The target is a Hint domain-containing protein from Fusobacterium: MCLEENTRIFMADGSQKPIREIRIGEEVMSDSGKTQRVMNVWQGREEHMMCIELKNGSKITLTKNHPVKTVSEVKKADEINEDDEILVAYGEKYKIASISCIEYNGRVYNLDISGNFMIAEGIAVGDFGIQNRR

The starting binder is a 120-residue nanobody: QLQLVETGGGLVKPGGSLRLSCVVSGFFGSFLTSAWVRQAPGKELEWVSDIDEYTGKTYYADSVKGRFTISTDNAKNTLYLQMSSLKPEDTAVYYCARTPGDGEDLPPYWGQGTQVTVSS

Co-folded model of the target and the binder:
């Protein structure tokens, strides 16, 4: 339910920041273009992760159970297949270029935000709260 | 069961110093990250400082850099915040928030908070 520690999060001010550097009270961008306040930060460790690469070159490394917003529905990362299209920032969509499993053995992060989706590596992904509702 | 209790708050004049402690009970494991977070009257939570307990690296909000120091005592598993050159705007309830290193992705545990009041 977490992202790789260097995952670039779209901030409300237009910058991008590694998720490991985000703190309570900062504001991040939602998939709707609204700003959202970070209410809590989750940390953990993971030994295995998935890497999803889109046709536009976007690449995200996340746990297999992490919610990802696709054109058709919100799916867990391990339920995404090469026929899916992924919603990215500003309503754009791209097809999958590759899906792989990797050994990671590192720190992972998630955020608890006021909304349901943040923008990670350009991709709309769920926060901690949306994972608990699934 | 893991409990965190903050101590060391109180009333202090501007320019004064306080040392906050976050004492752990019901837990003998290690932590990944430990933080101080504060809430001034009528304001949202504000991150103050954190420490990566694995690497020892420390981080501070711009508003407290050079005045506050976060540290740990590994033998007692206690988190500290040394506050110096205190200002009225530092008046807040201070919470410790600590994430255990036991491998589960859980929210941090929070203490009940300790009041710091900086006033002449």
């Amino acid at each position: 339910m977490c992202l790789e520690e260097n995952t670039r999060i779209f901030m409300a001010d237009g910058s991008q920041k590694p998720i490991r550097e985000i703190r309570i009270g900062e504001e991040v961008m939602s998939d709707s273009g609204k700003t959202q306040r970070v209410m809590n930060v989750w940390q953990g460790r993971e030994e295995h992760m998935m890497c999803i690469e889109l046709k536009n070159g976007s690449k995200i490394t996340l746990t297999k159970n992490h919610p990802v917003k696709t054109v058709s529905e919100v799916k867990k990362a391990d339920e995404i297949n090469e026929d899916d299209e992924i919603l990215v920032a500003y309503g754009e969509k791209y097809k999958i270029a590759s899906i792989s499993c990797i050994e990671y053995n590192g720190r992972v992060y998630n955020l608890d935000i006021s909304g349901n989706f943040m923008i990670a590596e350009g991709i709309a992904v769920g926060d901690f709260g949306i994972q608990n509702r699934r | 069961q893991l409990q965190l209790v903050e101590t060391g708050g109180g009333l202090v004049k501007p320019g004064g110093s306080l040392r906050l402690s976050c004492v752990v009970s019901g837990f003998f494991g290690s932590f990944l990250t430990s933080a101080w977070v504060r809430q001034a009257p009528g304001k949202e939570l504000e991150w103050v400082s954190d420490i990566d307990e694995y690497t020892g690296k420390t981080y501070y909000a711009d508003s407290v850099k050079g005045r506050f120091t976060i540290s740990t005592d590994n033998a007692k598993n206690t988190l500290y915040l040394q506050m110096s050159s205190l200002k009225p705007e530092d008046t807040a309830v201070y919470y410790c928030a600590r994430t255990p290193g036991d491998g589960e992705d859980l929210p941090p545990y929070w203490g009940q908070g300790t009041q710091v009041t900086v006033s002449s």

The site includes the target's strand from Asn40 to Glu46, the strand residues Gly25, Arg37, Arg107 and Val108, and the loop residues Cys2, Arg23 and Ile24. Numbering runs sequentially along each chain rather than by an antibody scheme. All structures and binding effects described here come from prediction, not from measurement. Each variant makes one change to the working design, the best nanobody so far.

Problem: The starting nanobody has no reliable placement on the target, so its CDR1 residue Thr33 has no assignable contacts. What does Thr33Leu do?

Solution: The variant is predicted to bind more weakly, and Thr33 stays. Its placement is also uncertain, so contacts cannot explain the loss.

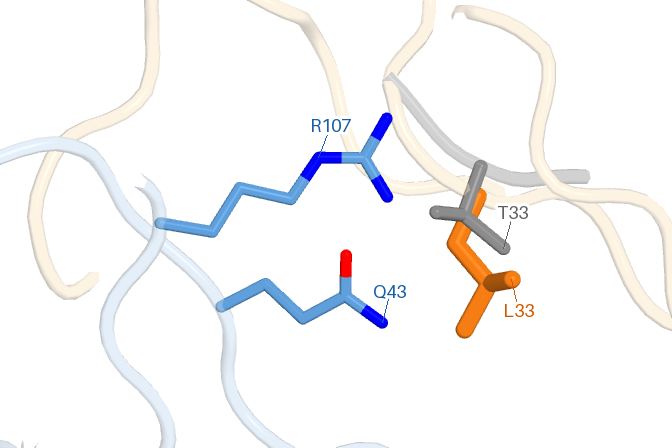
Thr33Leu is shown with target Gln43 and Arg107, with the old side chain gray, the new one orange and target residues blue. Here and below, any dashes link polar atoms that lie close in one sampled model; only those that persist from model to model count as bonds in the text.

Problem: Tyr54, in CDR2, likewise has no assignable partners. How does Tyr54Glu fare?

Solution: It is predicted to bind far more tightly and becomes the working design. The nanobody now has a credible placement, with Glu54 forming salt bridges to target Arg45 and Arg107. A carboxylate paired with two positive side chains probably anchors the loop as neutral tyrosine cannot.

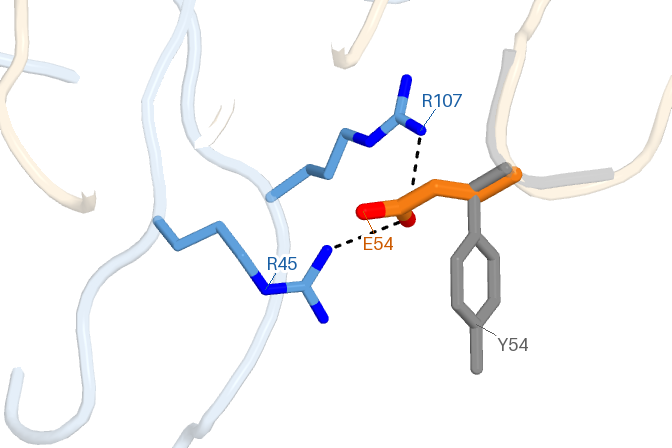
Tyr54Glu is shown with target Arg45 and Arg107.

Problem: Asp52, in CDR2, forms a salt bridge with target Arg107. What follows from Asp52Glu?

Solution: Predicted binding is far weaker, so Asp52 remains. The complex can no longer be modelled with confidence. Since the charge is unchanged, the likely trouble is glutamate's extra methylene, which may push the carboxylate out of position.

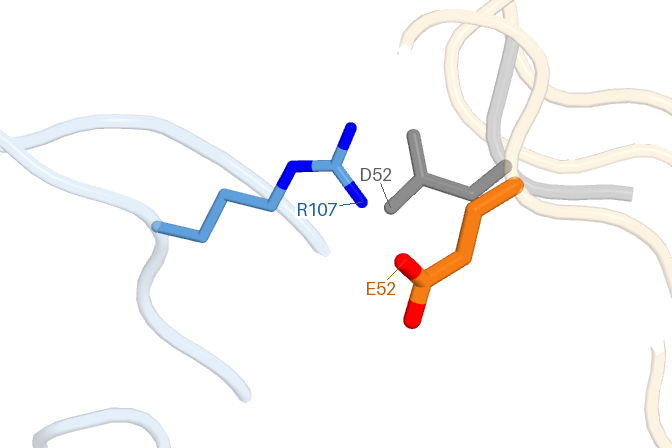
Asp52Glu is shown with target Arg107.

Problem: Leu32, in CDR1, rests against target Gly44, Arg45 and Arg107. How does Leu32Phe compare?

Solution: This variant is predicted to bind more weakly and is set aside. Phe32 keeps target Gly44 and Arg45 but loses Arg107, although binder Thr33 gains contact with target Gln43. The flat ring may fit this surface less well than leucine's branched tip.

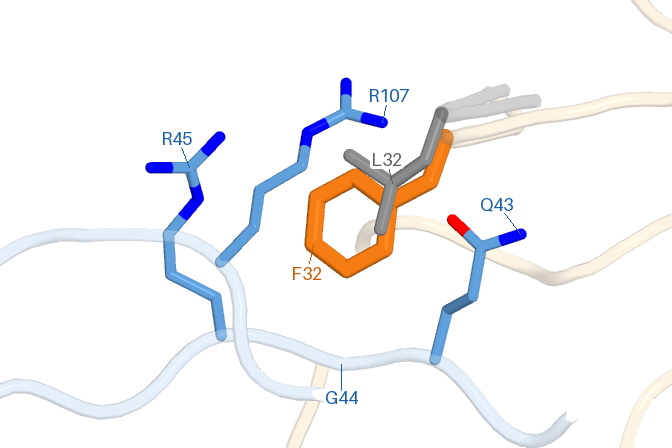
Leu32Phe is shown with target Gln43, Gly44, Arg45 and Arg107.

Problem: Leu106, in CDR3, only grazes target Trp42 and Gln43. What is the effect of Leu106Met?

Solution: Predicted binding is about the same, and the working design stands. Methionine brushes the same two residues, suggesting that neither side chain contributes much.

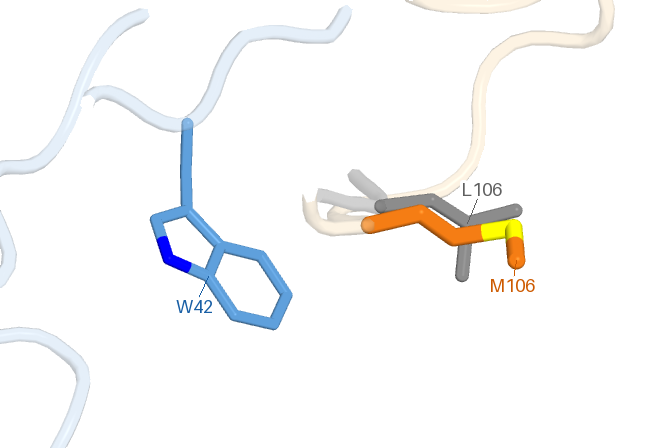
Leu106Met is shown with target Trp42.

Problem: Leu32Tyr puts a hydroxyl-bearing ring where the binder's leucine meets target Gly44, Arg45 and Arg107. What happens?

Solution: Weaker binding is predicted, so Leu32 stays. Tyrosine touches target Gln43, Gly44 and Arg107 but leaves Arg45, while the binder's framework Glu44 gains a salt bridge to target Arg37. The larger side chain may shift the fit at a cost that this bridge does not repay.

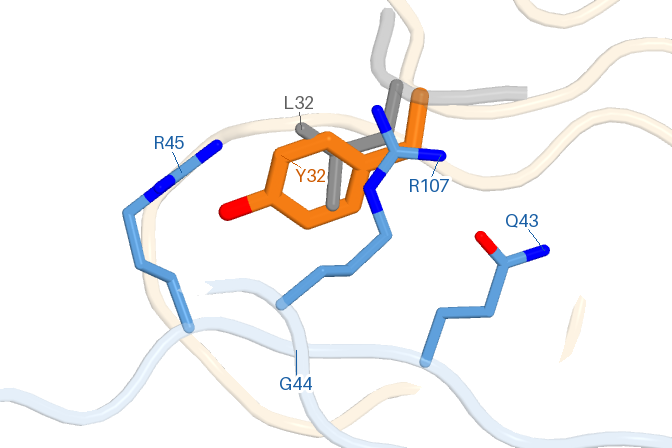
Leu32Tyr is shown with target Gln43, Gly44, Arg45 and Arg107.

Problem: Asp105, in CDR3, contacts target Cys2 and lies near the likewise negative Glu46. What does Asp105Pro do?

Solution: The variant is predicted to bind more tightly, and the change is carried forward. Pro105 sits against target Cys2 and Gly44, and binder Leu106 gains a backbone-to-backbone hydrogen bond with target Gln43. Relief of charge repulsion and a stiffer loop could both contribute.

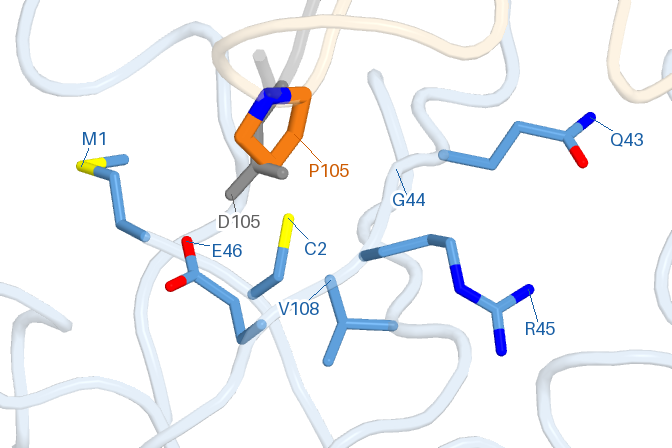
Asp105Pro is shown with target residues including Cys2, Gly44, Glu46 and Val108.

Problem: Binder Leu106 now bonds to target Gln43 through its backbone. How does Leu106Gly, which removes the side chain, fare?

Solution: Tighter binding is predicted, and Gly106 joins the working design. The hydrogen bond persists, and binder Pro105 gains contact with target Val108. Glycine's small size and backbone freedom probably let the loop settle closer.

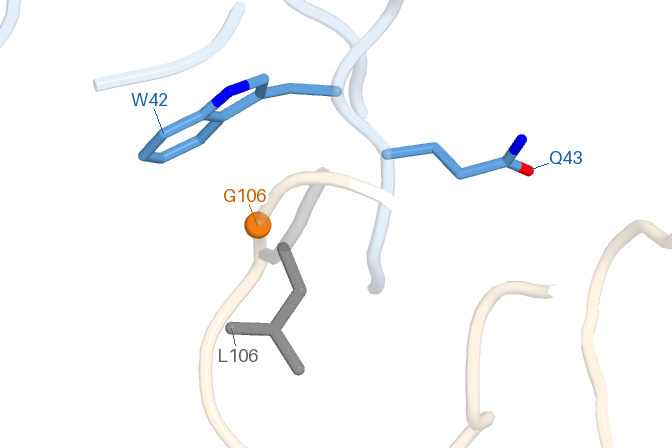
Leu106Gly is shown with target Trp42 and Gln43.

Problem: Asp50, in CDR2, lies against target Arg23 and forms a salt bridge with it. What comes of Asp50Phe?

Solution: The variant is predicted to bind far more weakly and is dropped. It has no dependable placement. A bulky, neutral ring cannot supply the salt bridge, which may explain the loss.

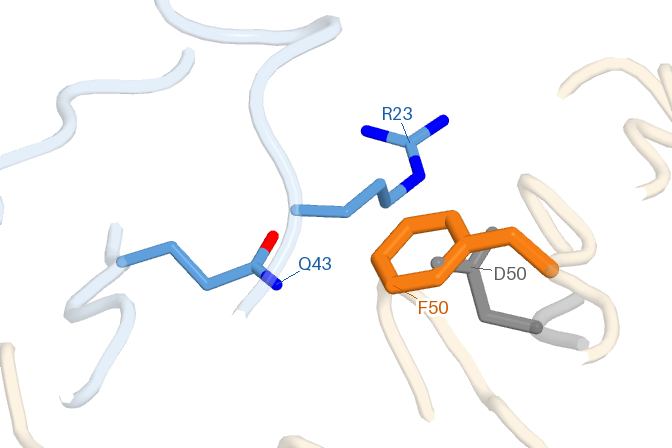
Asp50Phe is shown with target Arg23 and Gln43.

Problem: Binder Gly106 pairs with the backbone of target Gln43. What does Gly106Ile do?

Solution: Predicted binding weakens, so glycine stays. The hydrogen bond survives, and the contacts therefore do not explain the result. Isoleucine may restrict a loop shape that glycine adopts easily.

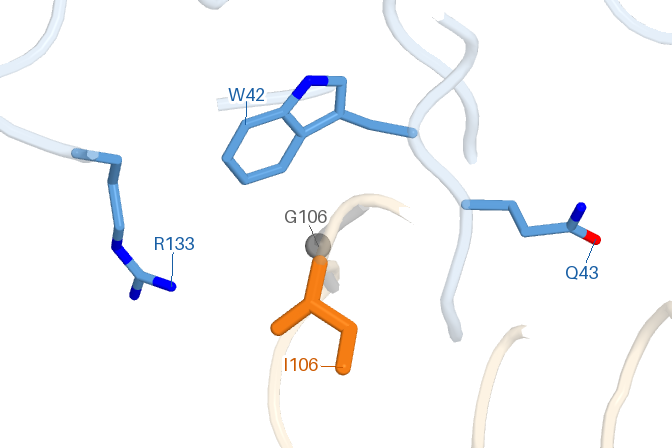
Gly106Ile is shown with target Trp42, Gln43 and Arg133.

Problem: Asp50His puts a polar ring in place of the binder's salt-bridge partner for target Arg23. How does it compare?

Solution: Far weaker binding is predicted, and Asp50 is retained. Histidine still touches target Arg23 but forms no salt bridge, suggesting that contact without negative charge is not enough here.

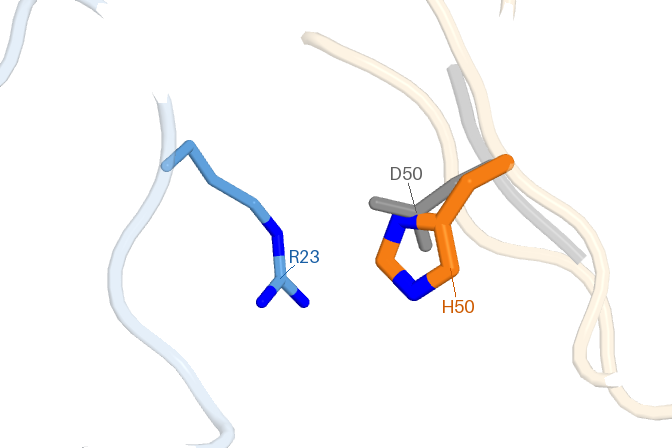
Asp50His is shown with target Arg23.

Problem: Pro107, in CDR3, leans on target Trp42. What is the effect of Pro107Arg?

Solution: This variant is predicted to bind more weakly, so proline remains. Arginine keeps the contact with target Trp42 and adds a salt bridge to target Asp112. The new charge pair may be worth less than proline's rigidity and its fit against the aromatic ring.

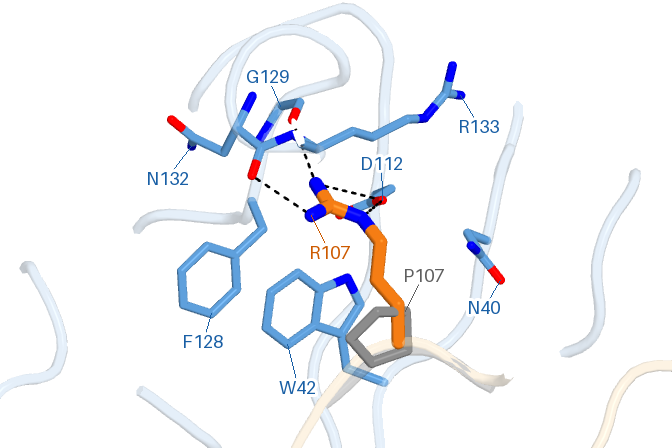
Pro107Arg is shown with target residues including Trp42 and Asp112.

Problem: Tyr59, in CDR2, makes only glancing contact with target Arg23. What follows from Tyr59Glu?

Solution: Predicted binding is essentially unchanged, and the change is not kept. Glutamate also hardly reaches target Arg23, while binder Asp50 loses its close packing with that arginine. Simply placing an opposite charge nearby seems to add little.

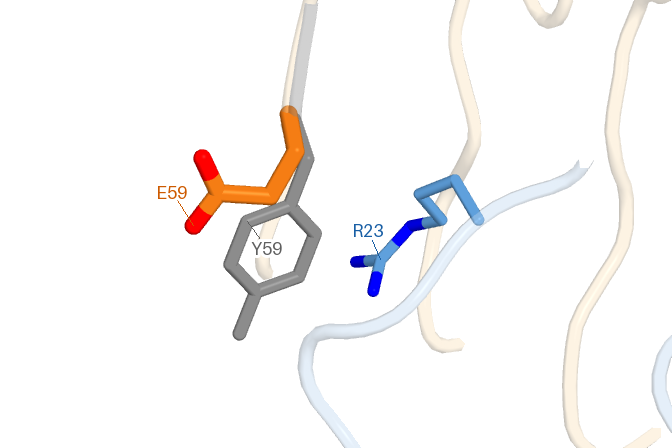
Tyr59Glu is shown with target Arg23.

Problem: Tyr59Asp puts a shorter acid where the binder's tyrosine skims target Arg23. What happens?

Solution: The variant is predicted to bind about as tightly, and Tyr59 stays. Asp59 does form a salt bridge with target Arg23. Perhaps it gains little because binder Asp50 already pairs with that arginine, and charged groups must shed water to meet.

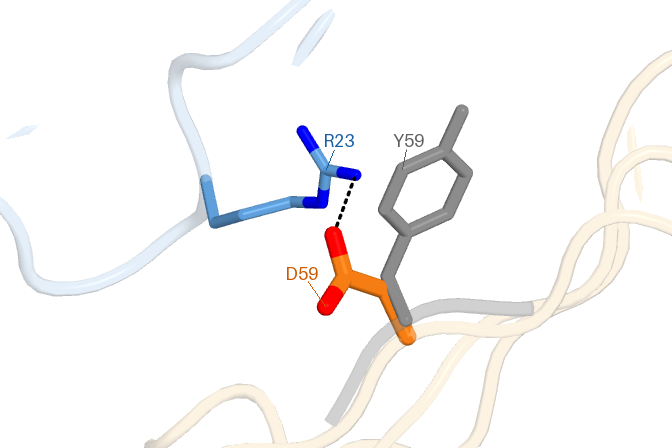
Tyr59Asp is shown with target Arg23.

Problem: In the current working design, Leu32 contacts target Gly44 and Arg107. How does Leu32His fare?

Solution: It is predicted to bind far more weakly and is set aside. Histidine touches target Arg45 and Arg107 but not Gly44, and binder Thr33 loses its hydrogen bond to target Arg107. The polar ring probably disturbs the seating of both CDR1 residues.

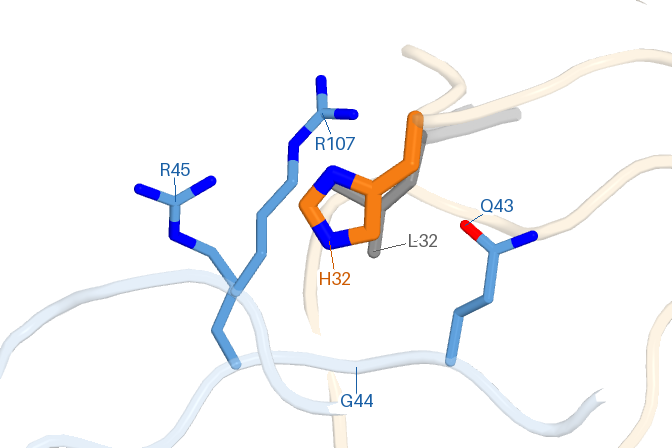
Leu32His is shown with target Gln43, Gly44, Arg45 and Arg107.

Problem: Binder Pro105 sits among target Cys2, Gly44, Glu46 and Val108. What does Pro105Leu do?

Solution: Predicted binding is weaker, so Pro105 stays. Leucine keeps target Cys2 but trades the other partners for Trp42, Gln43 and Phe128. Since leucine is also uncharged, proline's advantage likely involves its compact, constrained ring as well as its neutrality.

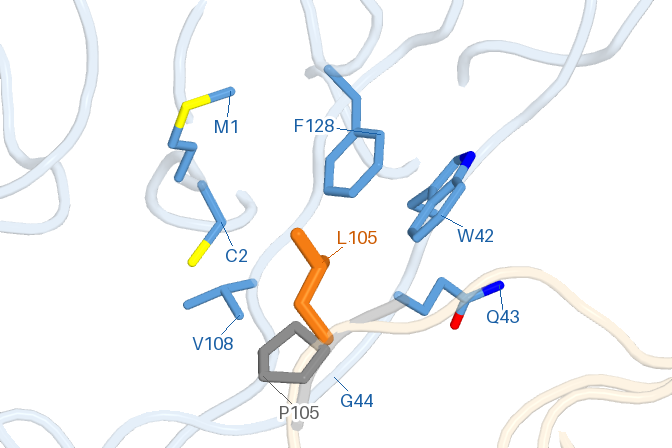
Pro105Leu is shown with target residues including Cys2, Trp42, Gln43, Gly44, Val108 and Phe128.

Problem: Leu32Glu places an acid where the binder's leucine meets target Gly44 and Arg107. What is the result?

Solution: The variant is predicted to bind more weakly, and leucine is retained. Glu32 forms salt bridges with target Arg45 and Arg107 and lies against the latter, but the Gly44 contact goes, as does binder Thr33's hydrogen bond to Arg107. With binder Asp52 and Glu54 already serving these arginines, another acid may not make up for the lost fit.

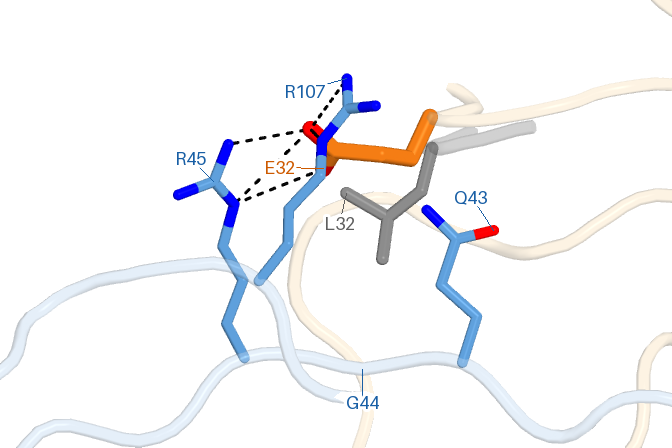
Leu32Glu is shown with target Gln43, Gly44, Arg45 and Arg107.

Problem: Asp50Ile swaps the binder's aspartate, paired with target Arg23, for a branched hydrocarbon. How does it compare?

Solution: Far weaker binding is predicted, and Asp50 stays. No trustworthy placement emerges. As with phenylalanine and histidine, the missing negative charge is the likely cause.

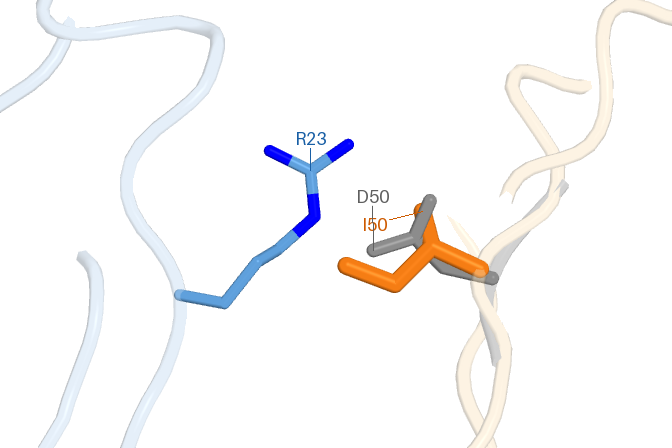
Asp50Ile, overlaid on the working design's pose, is shown with target Arg23.

The best design overall carries Tyr54Glu, Asp105Pro and Leu106Gly. It has a confidently modelled interface and is predicted to bind far more tightly than the start.

Its sequence is: QLQLVETGGGLVKPGGSLRLSCVVSGFFGSFLTSAWVRQAPGKELEWVSDIDEETGKTYYADSVKGRFTISTDNAKNTLYLQMSSLKPEDTAVYYCARTPGDGEPGPPYWGQGTQVTVSS

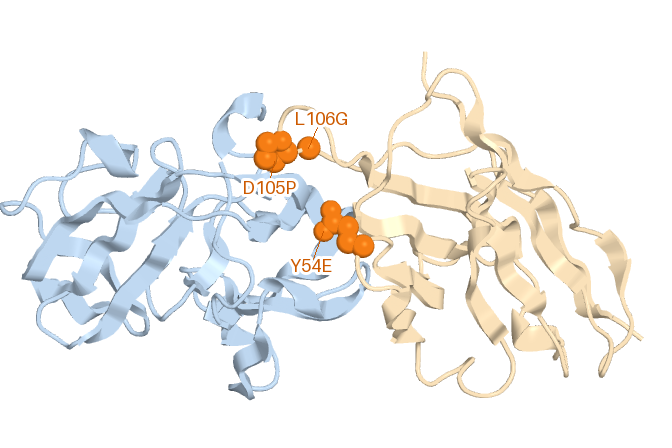
The final complex is shown with the target pale blue, the binder pale orange and the side chains that differ from the start as orange spheres.

Against this target, the predictions favor precisely placed acids in CDR2: Asp50 for target Arg23, Asp52 for target Arg107, and Glu54 for target Arg45 and Arg107. In CDR1 they favor aliphatic Leu32 against target Gly44 and Arg107, beside a small, polar Thr33 that hydrogen-bonds to target Gln43 and Arg107.

In CDR3, the preference is for compact residues that shape the backbone. Pro105 nestles among target Cys2, Gly44, Glu46 and Val108, Gly106 pairs with the backbone of target Gln43, and Pro107 rests on target Trp42. The modelled interface also includes binder residues that no variant tests: Glu44 and Leu45 at target Arg37, Trp47 at target Arg23 and Ile24, Thr99 at target Gln43, and Trp110 at target Ile24.

The predictions argue against removing the binder's charge at 50, lengthening the acid at 52, putting a ring or glutamate at 32, or replacing the proline-glycine-proline stretch with bulkier residues. Extra salt bridges from binder positions 32, 59 and 107 bring no predicted gain, so they are no reason to give up an existing fit.